The starting design was an 82-residue minibinder that laid two helices against its target, an Archease domain-containing protein from the Parcubacteria group.

Target sequence: MFTLHPAVYNELMEQRFEIIGGDTGTRMRVWGNSVKDLFLNALSGVAAFLKPEILEAEKKEKPIRQKIEVKAVDLNSLLIEFLSESLTQSDIHGALFHAVSFKDFGDNFLKGTLSGFKAGEFANDIKAISDSEVDIKKNPATGMYETILVFDV

Starting design: QEEAEEREKIQRKAAALARLRRTIDVLIERMKKNGGKGGEEDDEEEKEIEERLKKIMERFAEAVEEFVEEVEERRRRRRRRR

Here is the predicted structure of the unmutated complex.
């Protein structure tokens, strides 16, 4: 059995989002090695908030895929529109989308395929993802991209 | 600083309304397309779309109530600060 150095093991096994509660609403800190990775982790974090036991639920439910195409004026807006459209597709199809494969990705557009499953009731609800605190920055100390997202629940 | 926080709360509630309204519009458009075609499989799909629309309409009504309450609370706070 091969064991990795503890720091490498933790990074490979740890999720790259963190739900933060508070008086002013639910926030999620999300990070990634690239902008694309941050988008993937943000979608995963939204899905985990809605239904925390995704892996177990996915085994029991019908898989579904949905094309997605989004345009925006800048990268911060693109993230908000991407997550908002993913939520909208979840509402339309009665499904939980927790993964994405991008075909095209730029600062002002993206195109890809959402992957998820037909889902029953969610543990939580997200009515909207606010654009009030989104500010994608590269953290000079870690070299990772990160932002805060605010959920209206 | 207090007014900025109030503005952010109202903006979040407005964003919720906008997203839910867009979802309703999409479901209505899909219902119109299915209702004109007919068929047995279209009947089952139409029922599913109707069920989703009903659920989203209920969530929209709730979001409207939350939005109105936030606006009224902001008006009350502004009168007390005057």
């Amino acid at each position: 059995m091969f064991t990795l150095h503890p720091a490498v093991y933790n990074e490979l096994m740890e999720q790259r989002f963190e739900i933060i509660g508070g008086d002013t609403g639910t926030r999620m800190r999300v990070w990634g090695n690239s902008v694309k990775d941050l988008f993937l982790n943000a979608l995963s974090g939204v899905a985990a908030f809605l239904k925390p036991e995704i892996l177990e639920a996915e085994k029991k439910e019908k898989p579904i895929r949905q094309k997605i195409e989004v345009k925006a004026v800048d990268l911060n807006s693109l993230l908000i529109e991407f997550l908002s459209e993913s939520l909208t597709q979840s509402d339309i199809h009665g499904a939980l989308f927790h993964a994405v494969s991008f075909k095209d990705f730029g600062d002002n557009f993206l195109k890809g395929t959402l992957s998820g499953f037909k889902a029953g009731e969610f543990a939580n609800d997200i009515k909207a993802i606010s654009d009030s605190e989104v500010d994608i920055k590269k953290n000079p100390a870690t070299g990772m991209y990160e932002t805060i997202l605010v959920f209206d629940v | 600083q207090e007014e900025a926080e109030e503005r952010e709360k109202i903006q979040r509630k407005a964003a919720a309304l906008a997203r839910l309204r867009r979802t309703i519009d999409v479901l209505i458009e899909r219902m119109k397309k299915n209702g004109g075609k007919g068929g047995e499989e279209d009947d089952e799909e139409e029922k599913e779309i109707e069920e989703r629309l009903k659920k989203i309409m209920e969530r929209f009504a709730e979001a409207v109530e939350e939005f109105v309450e936030e606006v009224e609370e902001r008006r009350r706070r502004r009168r007390r600060r005057r």

Every structure and binding outcome described here was computed, and none was measured.

On the binder's first helix, R12, K13 and A16 met the target's surface around K127, S130 and D152. Further along, binder R19 and R22 paired with target D91 and E85, while binder T23, V26 and L27 rested on D91 and I92 of a target helix. The second helix added salt bridges from E48, R59 and E66.

The first variant carried R19K. Binder R19 had lain against target L87, formed a salt bridge with D91 and hydrogen-bonded to the backbone of I126 and K127. One would expect this variant to bind more weakly than the starting design. No reliable placement emerged for it, so its contacts were unknown. Lysine kept the charge, but probably could not reach as many partners as arginine's broad guanidinium group.

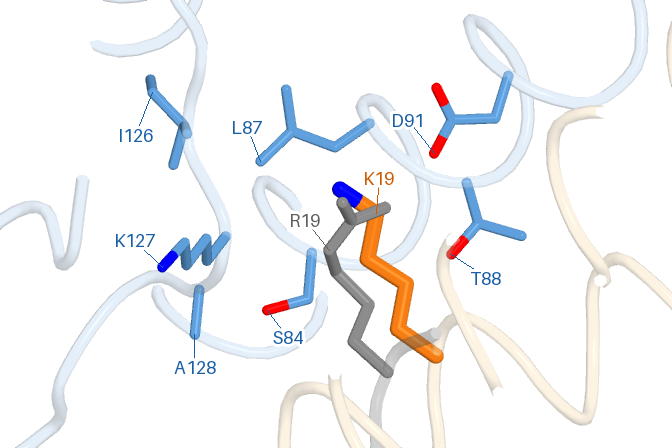
R19K is shown near target L87, D91, I126 and K127, with the old side chain gray, the new one orange and target residues blue. In every panel, a dashed line is a polar contact in that particular model; the text counts only contacts that most of the models share.

A15I enlarged a first-helix alanine that only grazed target A128. Predicted engagement of the target persisted essentially unchanged, and the starting design remained the running best. The isoleucine did settle against A128, but this small added contact apparently counted for little.

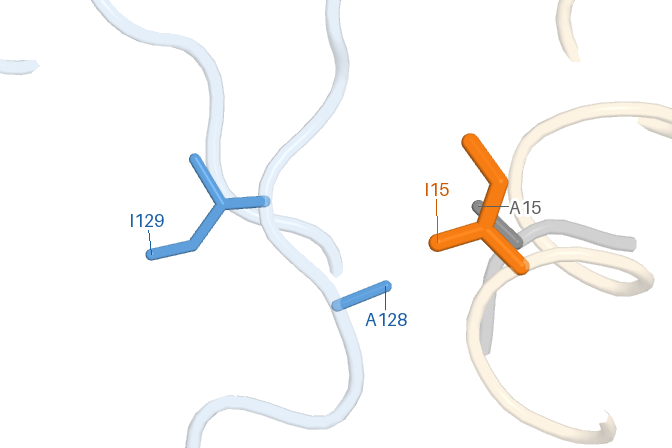
A15I is shown beside target A128 and I129.

R12M replaced a first-helix arginine that hydrogen-bonded to the backbone of target T24 and lay against S130 and D152. The substitution was worth a look, because it improved predicted binding, and it was carried forward. Methionine gave up the hydrogen bond, kept the other contacts and added target A128, while binder E66 came to rest on target K127. A flexible, uncharged side chain may have fitted this stretch better than an arginine, which is costly to strip of water.

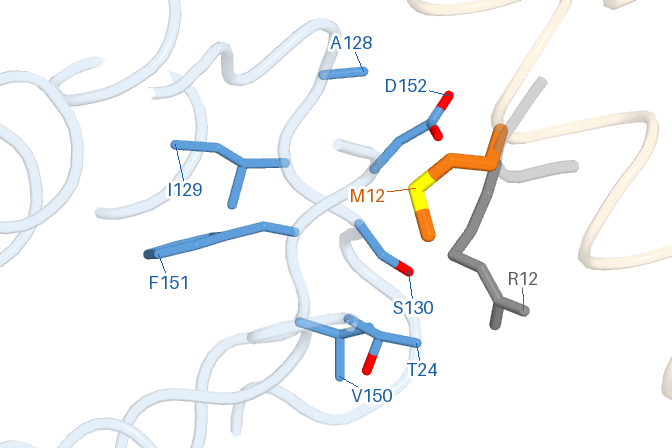
R12M is shown with target T24, A128, S130 and D152.

The next variant combined E8R and A16M on the first helix, where E8 had hydrogen-bonded to target S132 and A16 had touched target K127. Carrying both, the binder was predicted to bind worse than the running best. Each new side chain rested on its predecessor's partner, and binder R19 gained target T88, but binder K13 lost its salt bridge to target D152 and binder E66 its packing against target K127. Those losses may have mattered, though neither substitution could be blamed alone.

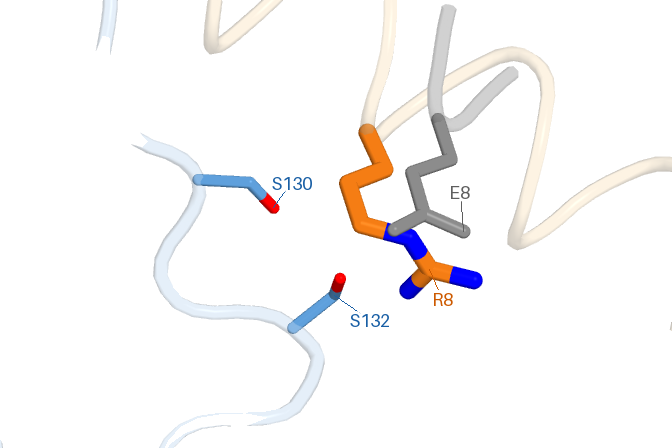
E8R is shown near target S130 and S132.

R52L altered a second-helix arginine that lay against target I92 and G94. With leucine there, the prediction was that the binder might well bind just as before, and the substitution was set aside. Leucine retained the contact with G94, and binder R19 picked up target T88. The positive charge at position 52 therefore seemed dispensable.

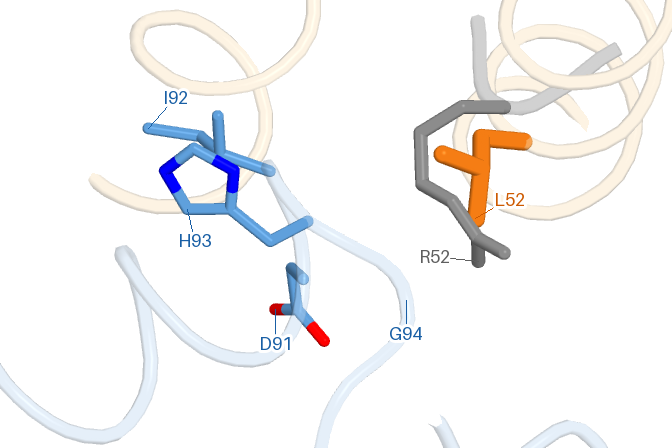
R52L is shown beside target D91, I92, H93 and G94.

L20F put an aromatic ring on the first helix, where leucine had scarcely reached target D91. One would expect this variant to bind more tightly than the running best, and L20F joined R12M. The phenylalanine lay against target K127, and binder R19 gained target S84. Lysine's long hydrocarbon stem can support a ring, which plausibly explained the gain. It came even though binder E8 lost its hydrogen bond to target S132, and binder E66 stopped packing against target K127 and neared the similarly charged D152.

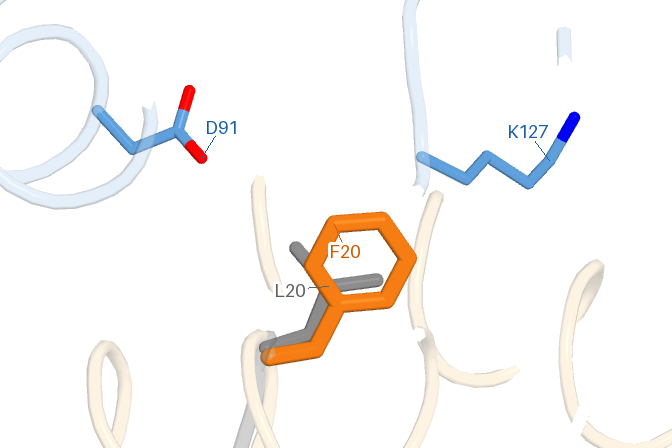
L20F is shown with target D91 and K127.

R52H returned to the second-helix arginine, which now touched target I92 and H93, hydrogen-bonded to the I92 backbone and sat near the positive K118. Modelled engagement of the target waned. Histidine rested on target H93 and G94 without the hydrogen bond, and binder R19 lost target S84. Since leucine had been tolerated here earlier, an awkward fit of the rigid, polar ring seemed a likelier cause than the loss of arginine itself.

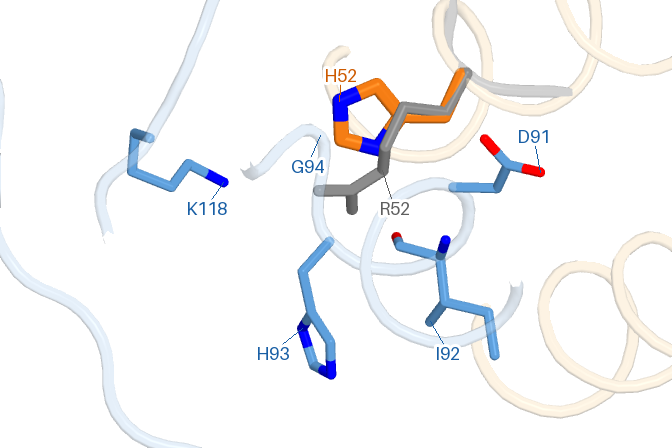
R52H is shown near target I92, H93, G94 and K118.

K13N changed a first-helix lysine that lay against target D152 and formed a salt bridge with it. This substitution deserved attention because it impaired predicted binding. Asparagine, shorter and neutral, hardly reached D152. New hydrogen bonds from binder E8 to target S130 and S132 did not make up the difference, suggesting that the charge pair was valuable.

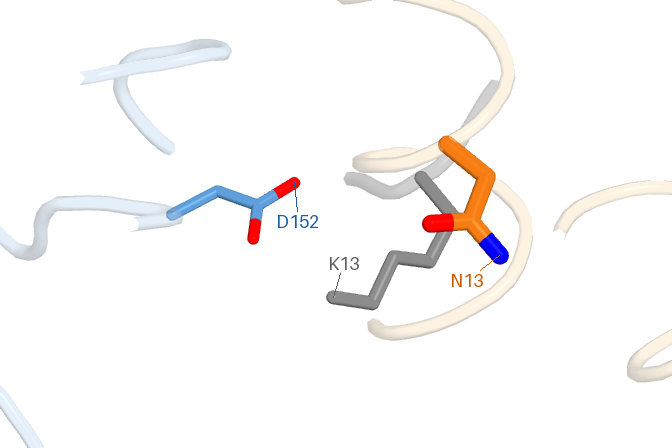
K13N is shown beside target D152.

R19Q replaced the binder arginine that spanned target S84, L87, D91 and the backbone of I126 and K127. Carrying glutamine, the binder was computed to bind worse than the running best. The new side chain hydrogen-bonded to target T88 and the S84 backbone and touched K127 and A128, but the D91 salt bridge was gone. Binder R22 gained contacts, while binder E8, M12 and K13 lost some. Together with the lysine result, this suggested that position 19 needed both charge and arginine's spread of hydrogen-bond donors.

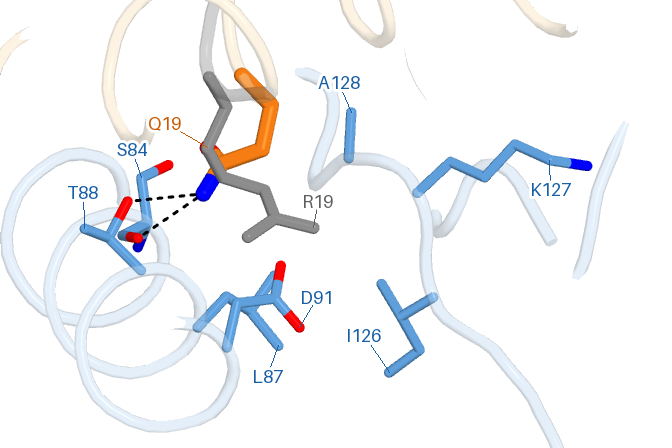
R19Q is shown among target S84, T88, D91, K127 and A128.

R22N removed a first-helix arginine paired with target E85. With this substitution, the binder might well hold the target just as before, according to the prediction, and the running best stayed. Asparagine only brushed target T88. The original salt bridge was apparently worth little, as is common when water competes for both charges.

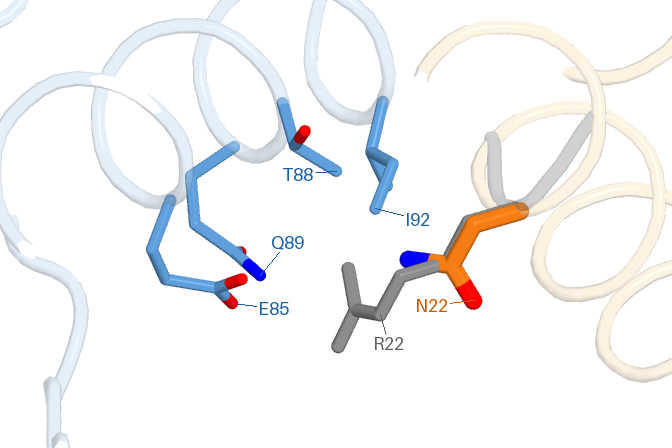
R22N is shown near target E85, T88, Q89 and I92.

R59Y exchanged a second-helix arginine that bridged target D91 and D125. One would expect this variant to bind more weakly than the running best. Tyrosine hydrogen-bonded to target E121 and lay against it, A123 and N124, while binder K13 lost its packing on target D152. The new contacts probably could not replace a positive charge shared between two acids.

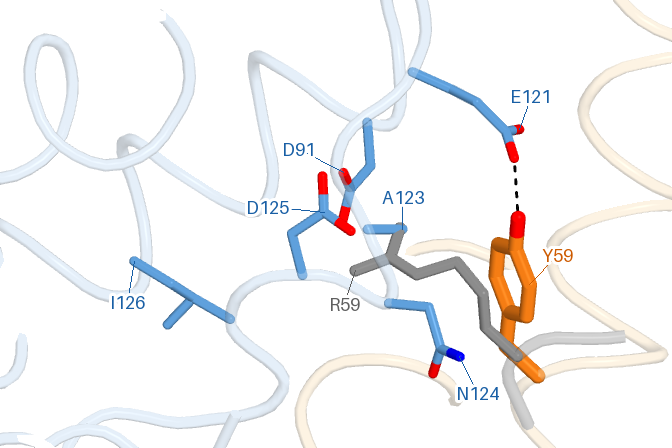
R59Y is shown with target D91, E121, A123, N124 and D125.

Another variant paired T23V on the first helix with R52L on the second. T23 had touched target D91, and R52 had contacted target I92 and H93, close to K118. Predicted engagement intensified, and both substitutions entered the running best. Valine nestled against target T88, D91 and I92, leucine only skimmed the target from D91 to G94, and binder K55 gained a hydrogen bond to the backbone of target G120. Better nonpolar packing and relief of repulsion from K118 were both plausible causes. The earlier neutral result for R52L pointed toward valine, but it predated L20F and could not settle the credit.

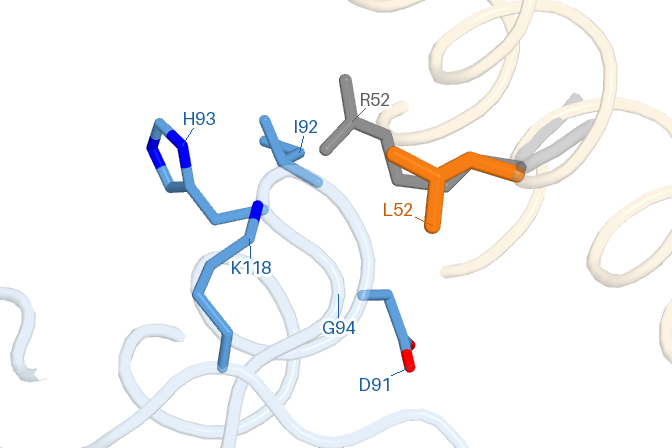
R52L is shown near target D91, I92, H93, G94 and K118.

V23P then replaced that binder valine, seated against target T88, D91 and I92. The substitution was instructive because it severely impaired predicted binding. The variant could not be placed on the target with confidence. Proline lacks the backbone hydrogen that a helix relies on, so it probably distorted the first helix in the middle of the interface.

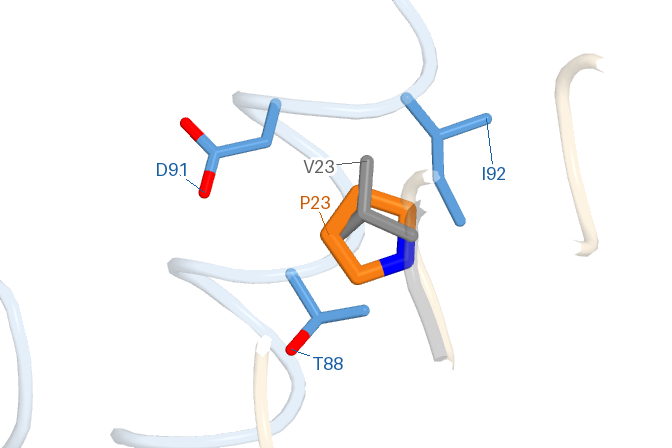
V23P is shown laid onto the earlier design's pose, beside target T88, D91 and I92.

A15R revisited the binder alanine that lay just within reach of target A128. Carrying arginine there, the binder was predicted to bind like the running best, so alanine stayed. The arginine formed salt bridges with target E81 and D131 and a hydrogen bond to the I129 backbone. These contacts did not explain the flat result, though they may merely have repaid the cost of immobilizing a long side chain.

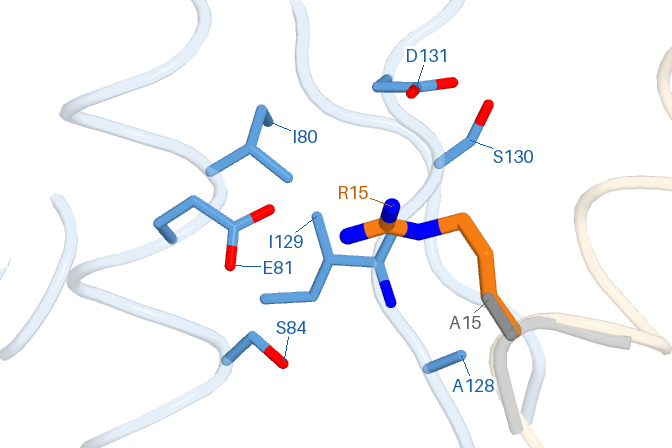
A15R is shown with target E81, A128, I129 and D131.

R59Y was tried again, now alongside V23 and L52, with the binder's arginine still bridging target D91 and D125. With tyrosine, the prediction ran, the binder might well bind less avidly than the running best. This time the ring rested on target D125, and binder K55 lost its hydrogen bond to target G120. Both tyrosine arrangements lacked the salt bridges, strengthening the inference that charge mattered here.

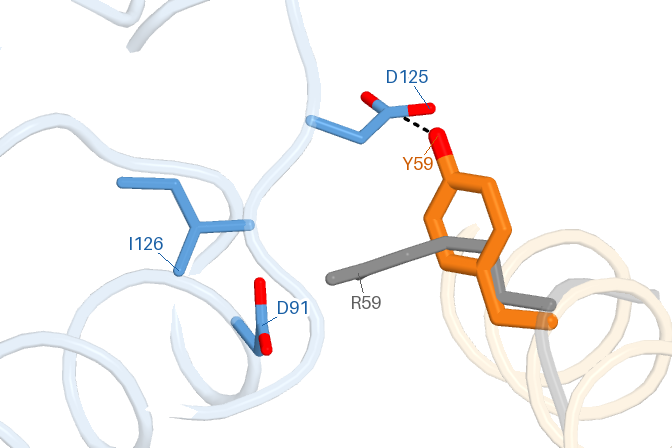
R59Y is shown beside target D91, D125 and I126.

Q11R and L17V together changed two first-helix residues that had no lasting contact with the target. One would expect this variant to bind about as tightly as the running best, and it was not kept. Binder R11 formed a salt bridge with target D131, while binder V17 still found no steady partner. The added charge pair seemed to offer little, although opposing effects of the two substitutions could not be excluded.

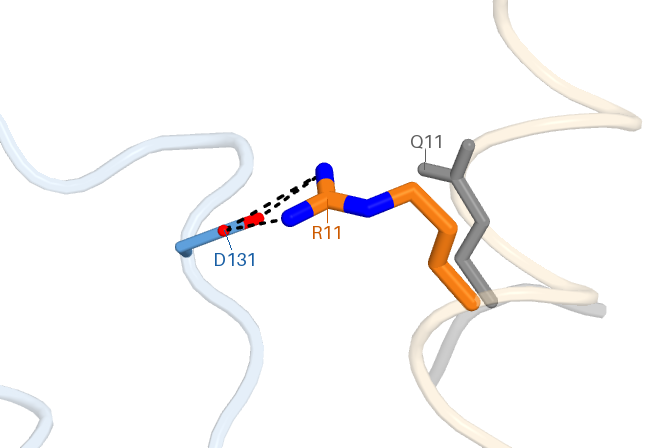
Q11R is shown beside target D131.

The best design overall carried R12M, L20F, T23V and R52L. It was predicted to bind far better than the starting design, and its interface was modelled with confidence.

Final design: QEEAEEREKIQMKAAALARFRRVIDVLIERMKKNGGKGGEEDDEEEKEIEELLKKIMERFAEAVEEFVEEVEERRRRRRRRR

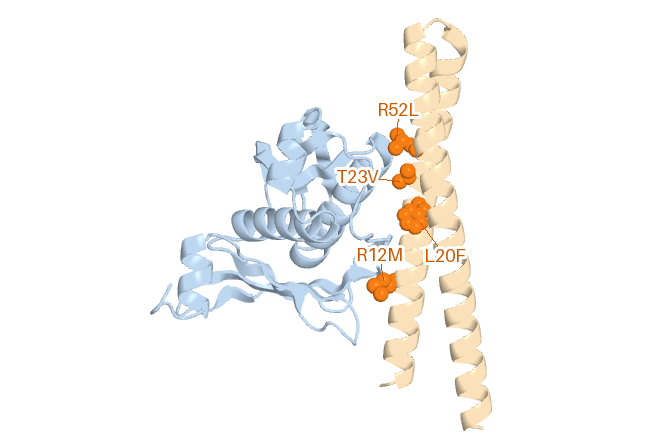
The whole final complex is shown with the target pale blue, the binder pale orange and the side chains that differ from the start as orange spheres.

Against this target, the predictions favored a binder that kept three positive anchors: R19 for target D91 and the backbone of I126 and K127, R59 for target D91 and D125, and K13 for target D152. Around them, they favored nonpolar side chains, with methionine at binder position 12 against target S130 and D152, and phenylalanine at 20 against target K127. Valine at 23, introduced with leucine at 52, joined binder V26 and L27 on the target helix around I92.

The predictions disfavored lysine or glutamine at binder position 19, the neutral replacements tried at 13 and 59, histidine at 52, the pairing of E8R with A16M and, above all, proline at 23. Salt bridges added at 11 or 15, or removed at 22, came with little change, so what the predictions rewarded was keeping the three anchors and fitting nonpolar surface closely around them on an unbroken helix.